Biochemist: The target is the molybdopterin synthase catalytic subunit from an unclassified Helicobacter.

Target sequence: MKQISPNLYIKEGHISNIDFTNITSKLARELGFGALSTFEGIVRDDKLAGENLDSPKVEALKFQIYEPLFIKWMSEWQEKAKEKGVILALAHSYGVVKVGETSYIASVMSKHRRAVLDLFASFVDDFKANAPIWKFDVVDGKEIYALERSTALKHSGLLK

Starting minibinder: GYDAVMLRIFAAMLEVRQAVRENGGRGRALALEIINKLFAIKREVEENPTEEVFERATREVERLLEEFRRALQ

Predicted complex (target, then binder):
Amino acid sequence: MKQISPNLYIKEGHISNIDFTNITSKLARELGFGALSTFEGIVRDDKLAGENLDSPKVEALKFQIYEPLFIKWMSEWQEKAKEKGVILALAHSYGVVKVGETSYIASVMSKHRRAVLDLFASFVDDFKANAPIWKFDVVDGKEIYALERSTALKHSGLLK
Amino acid sequence: GYDAVMLRIFAAMLEVRQAVRENGGRGRALALEIINKLFAIKREVEENPTEEVFERATREVERLLEEFRRALQ
Repeated sequence: MKQISPNLYIKEGHISNIDFTNITSKLARELGFGALSTFEGIVRDDKLAGENLDSPKVEALKFQIYEPLFIKWMSEWQEKAKEKGVILALAHSYGVVKVGETSYIASVMSKHRRAVLDLFASFVDDFKANAPIWKFDVVDGKEIYALERSTALKHSGLLK
Repeated sequence: GYDAVMLRIFAAMLEVRQAVRENGGRGRALALEIINKLFAIKREVEENPTEEVFERATREVERLLEEFRRALQ
């Protein structure tokens, strides 16, 4: 993994959960923090619901990251988190990540669980909605842009 | 320059994606088309990093954004 700013990492291909967890767990212990929550994003075939045998299967996702805006986005979050005594860490893949592999890991840590739990969902939701990361479905060797939607989306219409 | 054009391209992609989300999904089909065109412009800039290409790319990005904004009115 390549560190591109404090507690922000990128890697070509899948993220090693063990490598990231080792970094974040060590940091939490060194700071005397009592709470660490981690969210792992695993690549799935988003076209599984209502299977149609004629539909092409998604083999992998390809991610494009624009680093300057990713660093800026993360920096703004880290400033908000610092005001609450919370440390954020994030690793994200670029390039191709196969179905079943990990594409990102987000960690939120603090002295006590309440500060972690209060910020966790908004950090992960904002990352998924607003981070400068684009994903493409890899289908039959072709890359097709997949427009992501917020949590307000309907199930069957959300993955087009 | 190269960095300025790349920032312009990605900022446009973010604007389009955010606008669809803020308008309850309205304009989604056009947004997909425009974002695909923006990635094609990105590729052209990467493959031919000249001032002529940067200027042409900038004009096309602005045209695509105007088309999108007008469609959402």

Structural biologist: Every structure here is modelled, and every effect on binding is a prediction, not a measurement.

Biochemist: Will M13F let the binder engage the target more strongly?

Structural biologist: No, far less strongly, the prediction says. M13, on the binder's first helix, rests against the target's W134. With phenylalanine, the model finds no reliable placement for the binder. A rigid ring may not fit where flexible methionine does. The starting design remains the current lead.

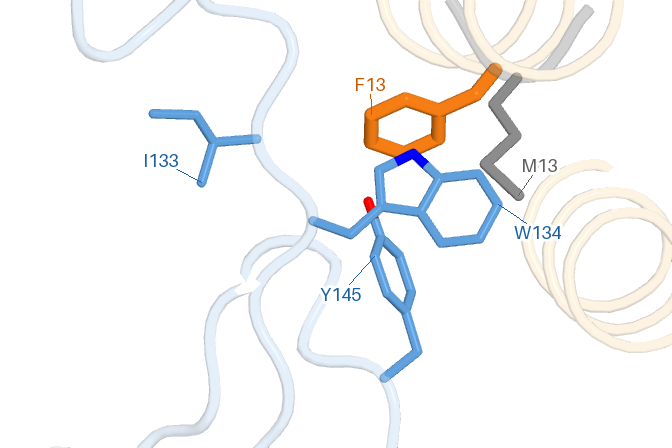
M13F near the target's I133, W134 and Y145, with the old side chain gray, the new one orange and target residues blue. The close-ups each come from a single predicted structure, whose polar contacts are dashed; a bond that most other predictions lack is treated as absent in the text.

Biochemist: Will the target be bound less tightly after F10L?

Structural biologist: Yes, much less tightly in the model. The binder's F10, also on the first helix, lies against the target's Q64, Y66 and W134. Leucine keeps the site hydrophobic, yet the complex becomes too uncertain to show what goes amiss.

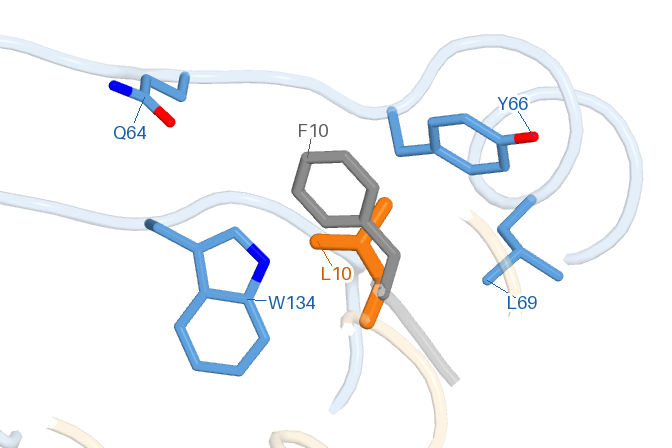
F10L with the target's Q64, Y66, L69 and W134.

Biochemist: Does the I35A variant still hold onto the target as well as before?

Structural biologist: No, it is predicted to hold on less well. On the binder's second helix, either side chain touches the target's Y145, but alanine offers less surface. The first helix also loses contacts with the target's Q64, L69 and P132, though the binder's R17 gains a hydrogen bond to the target's N130 backbone. Isoleucine's bulk may help seat both helices.

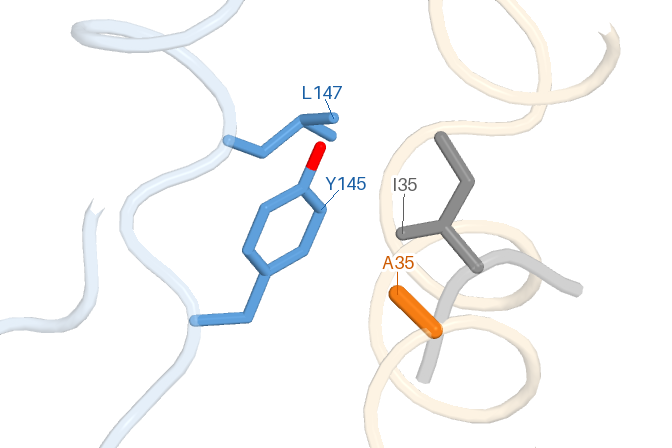
I35A beside the target's Y145 and L147.

Biochemist: What consequence does R17Y have for binding?

Structural biologist: Predicted binding becomes much weaker. R17 reaches from the binder's first helix to hydrogen-bond with the backbone of the target's A131 and I133. The tyrosine variant has no dependable docking, probably because a lone hydroxyl cannot stand in for arginine's spread of hydrogen-bond donors.

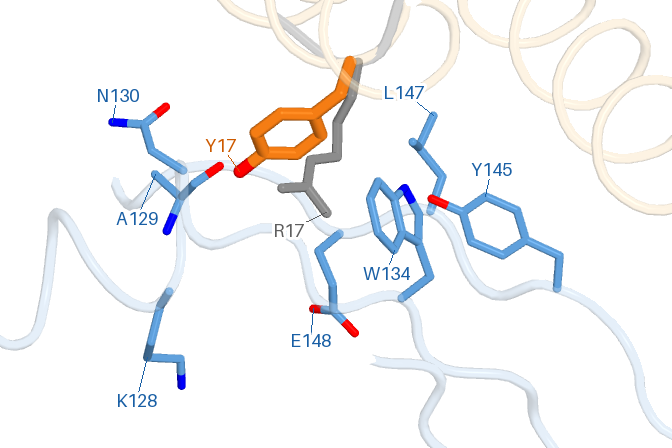
R17Y laid onto the earlier design's pose, near the target's A129, N130, W134 and Y145.

Biochemist: Will L14E give a stronger grip on the target?

Structural biologist: No, a far weaker one is expected. The binder's L14, on the first helix, nestles against the target's P132 and W134, and with glutamate the model cannot settle on a complex. Burying a charge against those rings is likely costly.

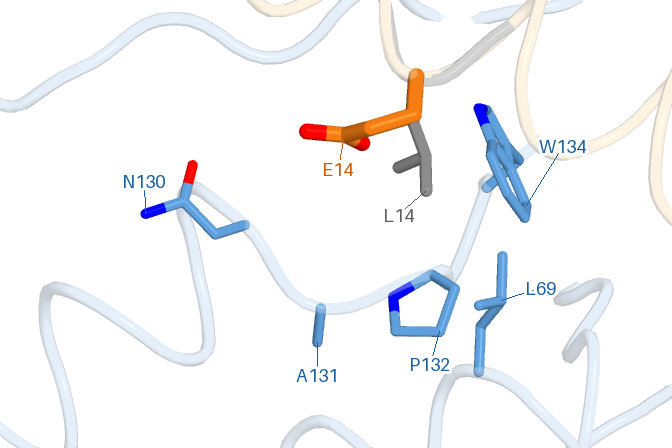
L14E superimposed on the earlier design's pose, with the target's L69, P132 and W134.

Biochemist: Will the target be held less tightly after R17L?

Structural biologist: Yes, far less tightly, by prediction. Leucine's side chain cannot donate hydrogen bonds to the target's A131 and I133 backbone, which plausibly explains why no convincing arrangement emerges.

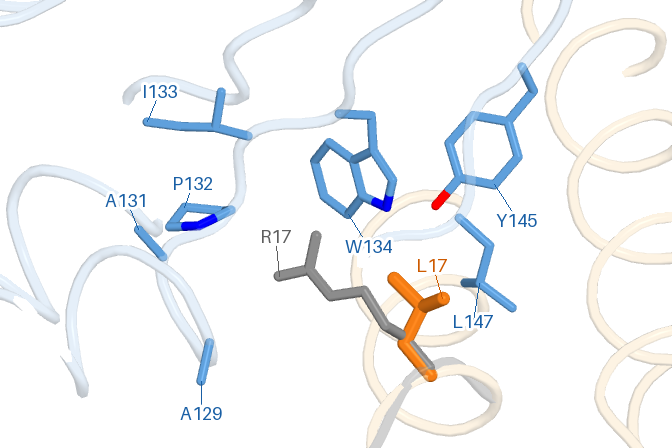
R17L laid onto the earlier design's pose, near the target's A131, I133 and W134.

Biochemist: Does the M6F+L14I variant hold on as well as the current lead?

Structural biologist: No, its modelled hold is much poorer. Binder position 6 only grazes the target's Y66 with either side chain. Isoleucine at 14 keeps the target's W134 but loses P132, while the binder's F10 and F39 lose the target's Q64 and Y145, respectively. Branching near the backbone may suit position 14 poorly, but this trial cannot separate the replacements.

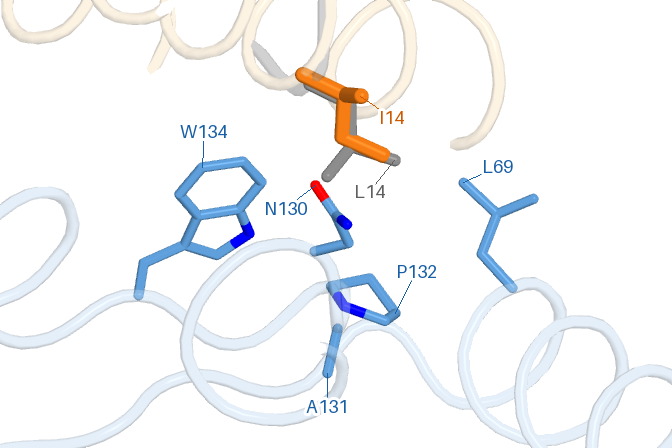
L14I with the target's L69, P132 and W134.

Biochemist: What does L7Q do to binding?

Structural biologist: Binding becomes weaker in the prediction. L7, early in the binder's first helix, leans on the target's Y66 and L69. Glutamine keeps the Y66 contact and a backbone hydrogen bond to it, but gives up L69, and the binder's F39 leaves the target's Q64. A polar amide is probably a poorer partner for L69 than leucine is.

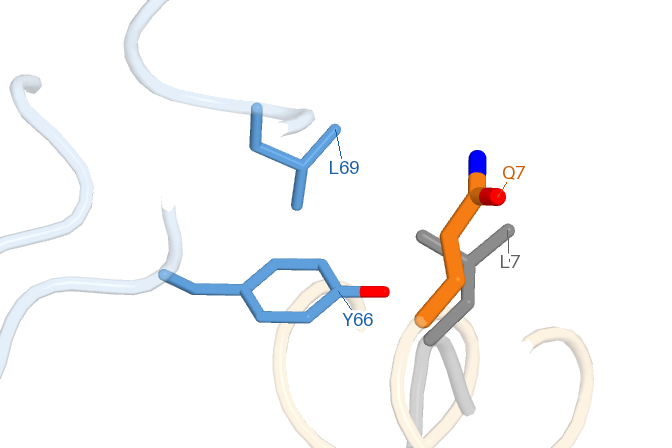
L7Q beside the target's Y66 and L69.

Biochemist: Will L14D+K42Y let the binder engage more strongly?

Structural biologist: No, the computed binding is far weaker. Tyrosine at 42, on the binder's second helix, touches and hydrogen-bonds to the target's Q64, as lysine does. Aspartate at 14 finds no lasting partner, and the binder moves, losing hydrogen bonds to the target's Y66 and I133. Given L14E, I suspect the aspartate, though it is not tested alone.

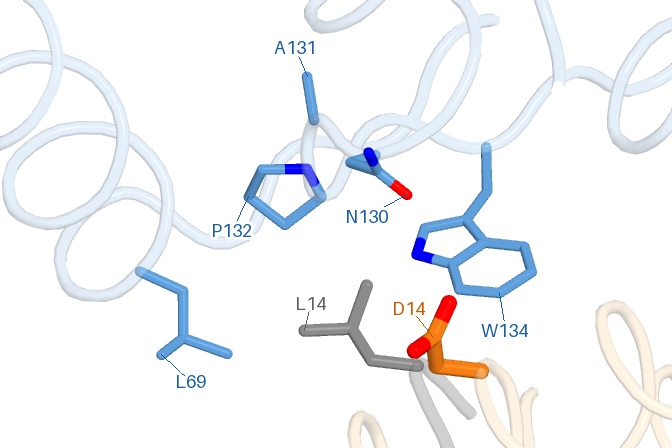
L14D with the target's L69, P132 and W134.

Biochemist: Will the target be bound less tightly after R17I+K42Y?

Structural biologist: Yes, the predicted loss is large, and the binder's position is unresolved. Isoleucine cannot make arginine's bonds to the target's A131 and I133 backbone. That fits the earlier replacements at 17, but leaves the effect of K42Y beside the target's Q64 unknown.

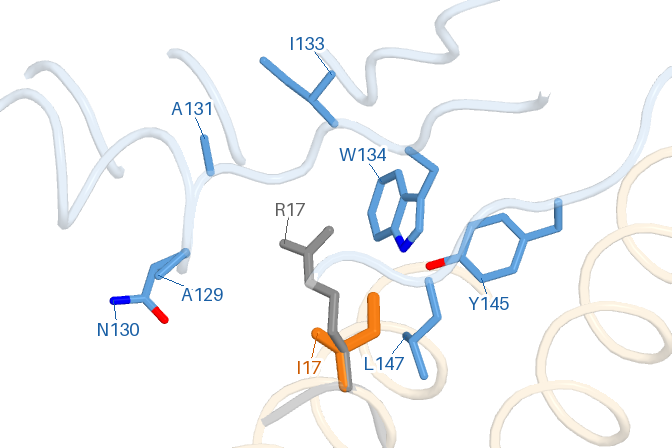
R17I superimposed on the earlier design's pose, near the target's A131, I133 and W134.

Biochemist: Does the F10N variant still hold onto the target as well as before?

Structural biologist: Yes, and even better in the model, so it becomes the current lead. Asparagine keeps the target's Y66 but lets go of Q64 and W134, and the binder's F39 also loses Q64. A hydrogen bond to the target's A129 backbone passes from the binder's R21 to R17. These contacts do not readily explain the gain. Since leucine fares so badly here, shape or polarity may matter more than hydrophobic surface.

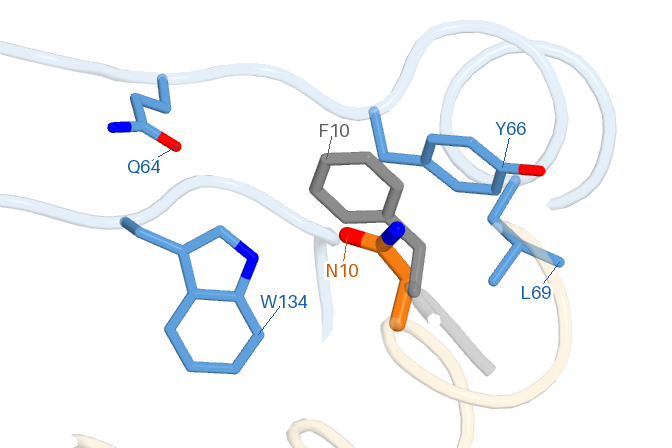
F10N with the target's Q64, Y66, L69 and W134.

Biochemist: What consequence does A31G+L32T have for binding?

Structural biologist: Predicted binding becomes stronger, and both replacements join F10N in the current lead. On the binder's second helix, A31 has no persistent target contact, while glycine just brushes the target's L147. L32 lies against the target's Y145 and L147; threonine instead touches A146 and hydrogen-bonds to the L147 backbone.

The binder's V20 now meets the target's L147, its N36 bonds to the Y145 backbone, and its R21 regains the A129 bond. Smaller side chains may let this target loop approach and offer its backbone, but the credit belongs to the pair.

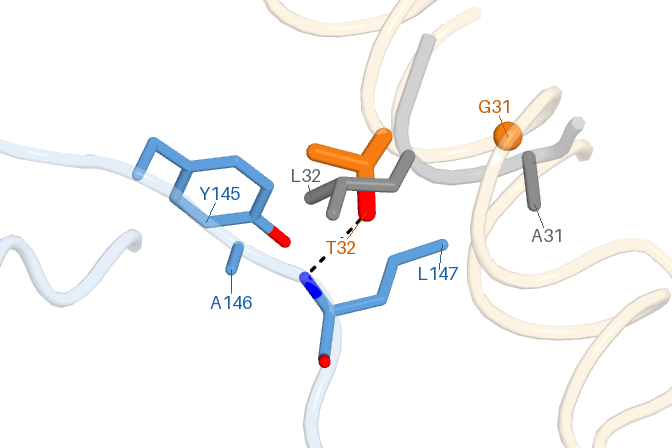
A31G+L32T beside the target's Y145, A146 and L147.

Biochemist: Will M13L+L14F strengthen the binder's engagement?

Structural biologist: No, it is expected to be far weaker than the current lead's. Leucine at 13 keeps the target's W134, and phenylalanine at 14 adds L69 to P132 and W134. But the binder sits differently: its I35 gains the target's W134, its L7 loses L69, and its R17 loses L147 and the A129 bond. The ring may crowd the site, though either replacement could be responsible.

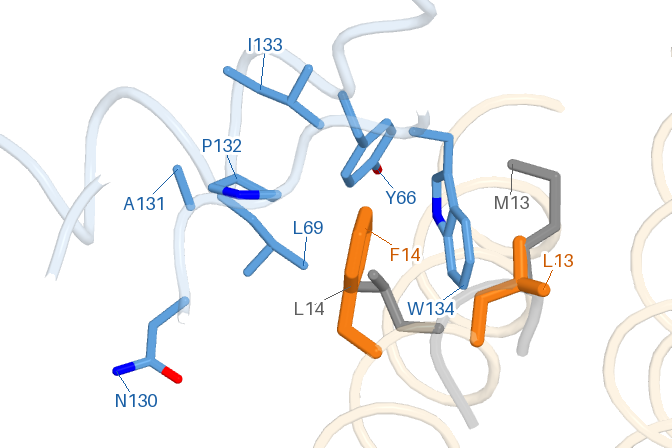
M13L+L14F with the target's L69, P132 and W134.

Biochemist: Will the target be held less tightly after F39W?

Structural biologist: Yes, much less tightly, as modelled. F39, on the binder's second helix, sits among the target's W134, F136 and Y145. Tryptophan keeps W134 and F136 but trades Y145 for Q64, and the binder's K42 loses its hydrogen bond to Q64. The larger ring seems to overfill this aromatic site.

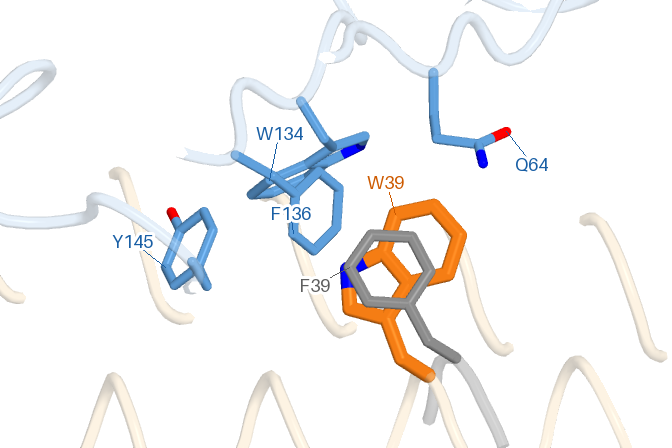
F39W among the target's Q64, W134, F136 and Y145.

Biochemist: Does the R17M variant hold on as well as the current lead?

Structural biologist: No, far less well by prediction, with no trustworthy docking. The binder's R17 now bonds to the backbone of the target's A129, A131 and I133, and lies along W134 and L147. Methionine mimics its flexible stem but not its charged tip, suggesting that the stem is not enough.

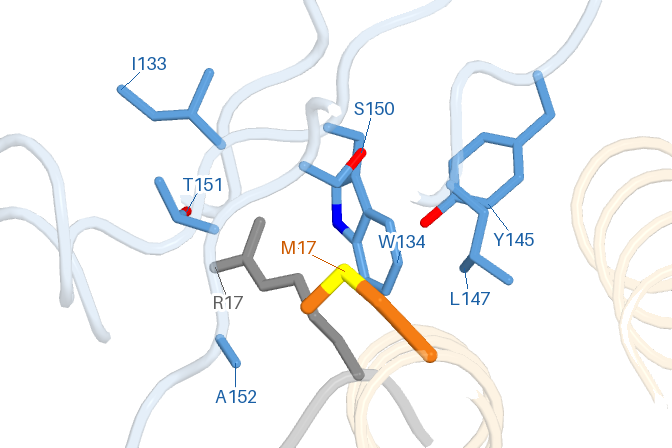
R17M near the target's I133, W134, Y145 and L147.

Biochemist: What effect does D3F+L14I have on binding?

Structural biologist: Computed binding becomes much weaker. Binder position 3 only skims the target's Y66 either way, and isoleucine at 14 retains both P132 and W134. Yet the binder's L7 stops resting on Y66, and its R21 loses hydrogen bonds to the target's A129 and N130. Both pairs containing L14I fare badly, which casts suspicion on it without isolating it.

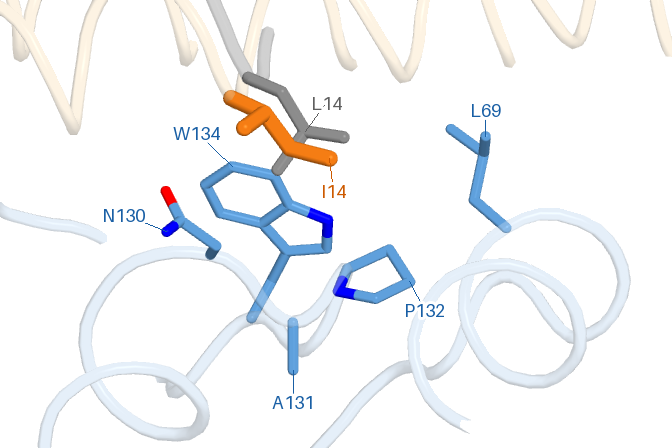
L14I alongside the target's N130, P132 and W134.

Biochemist: Will R17W let the binder engage the target more strongly?

Structural biologist: No, far less strongly in the prediction, and the model cannot place the binder with any certainty. Tryptophan is large and has a ring NH, but presumably cannot reproduce arginine's bonds along the target's A129, A131 and I133 backbone.

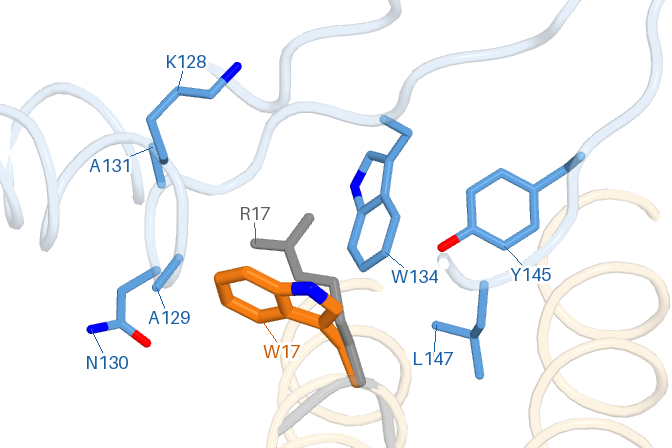
R17W laid onto the earlier design's pose, near the target's A129, A131, W134 and L147.

Biochemist: Which design comes out best overall?

Structural biologist: The one carrying F10N+A31G+L32T. It is predicted to bind far better than the starting design, and its interface is modelled with confidence.

Final sequence: GYDAVMLRINAAMLEVRQAVRENGGRGRALGTEIINKLFAIKREVEENPTEEVFERATREVERLLEEFRRALQ

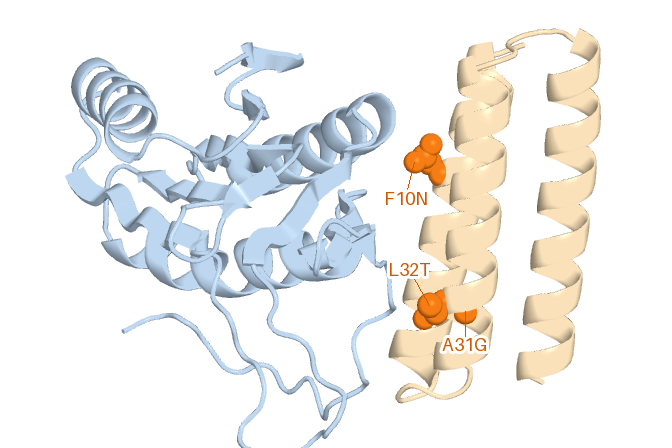
The whole final complex, with the target pale blue, the binder pale orange and side chains that differ from the start as orange spheres.

Biochemist: So what does this target want from a binder?

Structural biologist: On the binder's first helix, the predictions favor arginine at 17, bonding to the target's backbone at A129, A131 and I133, with R21 nearby reaching A129 and N130. They favor leucine at 7 against the target's Y66 and L69, methionine at 13 against W134, and leucine at 14 against P132 and W134. At 10, asparagine beats phenylalanine and leucine, for unclear reasons.

On the second helix, they favor isoleucine at 35 against the target's Y145 and L147, and phenylalanine at 39 among W134, F136 and Y145. Glycine at 31 with threonine at 32 suits the target's loop from Y145 to L147, whose backbone hydrogen-bonds to the binder's T32 and N36.

They argue against aliphatic or aromatic substitutes at binder position 17, acidic side chains at 14, glutamine at 7, alanine at 35, and bulkier aromatics at 13 or 39. Hydrophobic side chains seem to help only where their shape fits, while the target's exposed backbone calls for hydrogen-bond partners.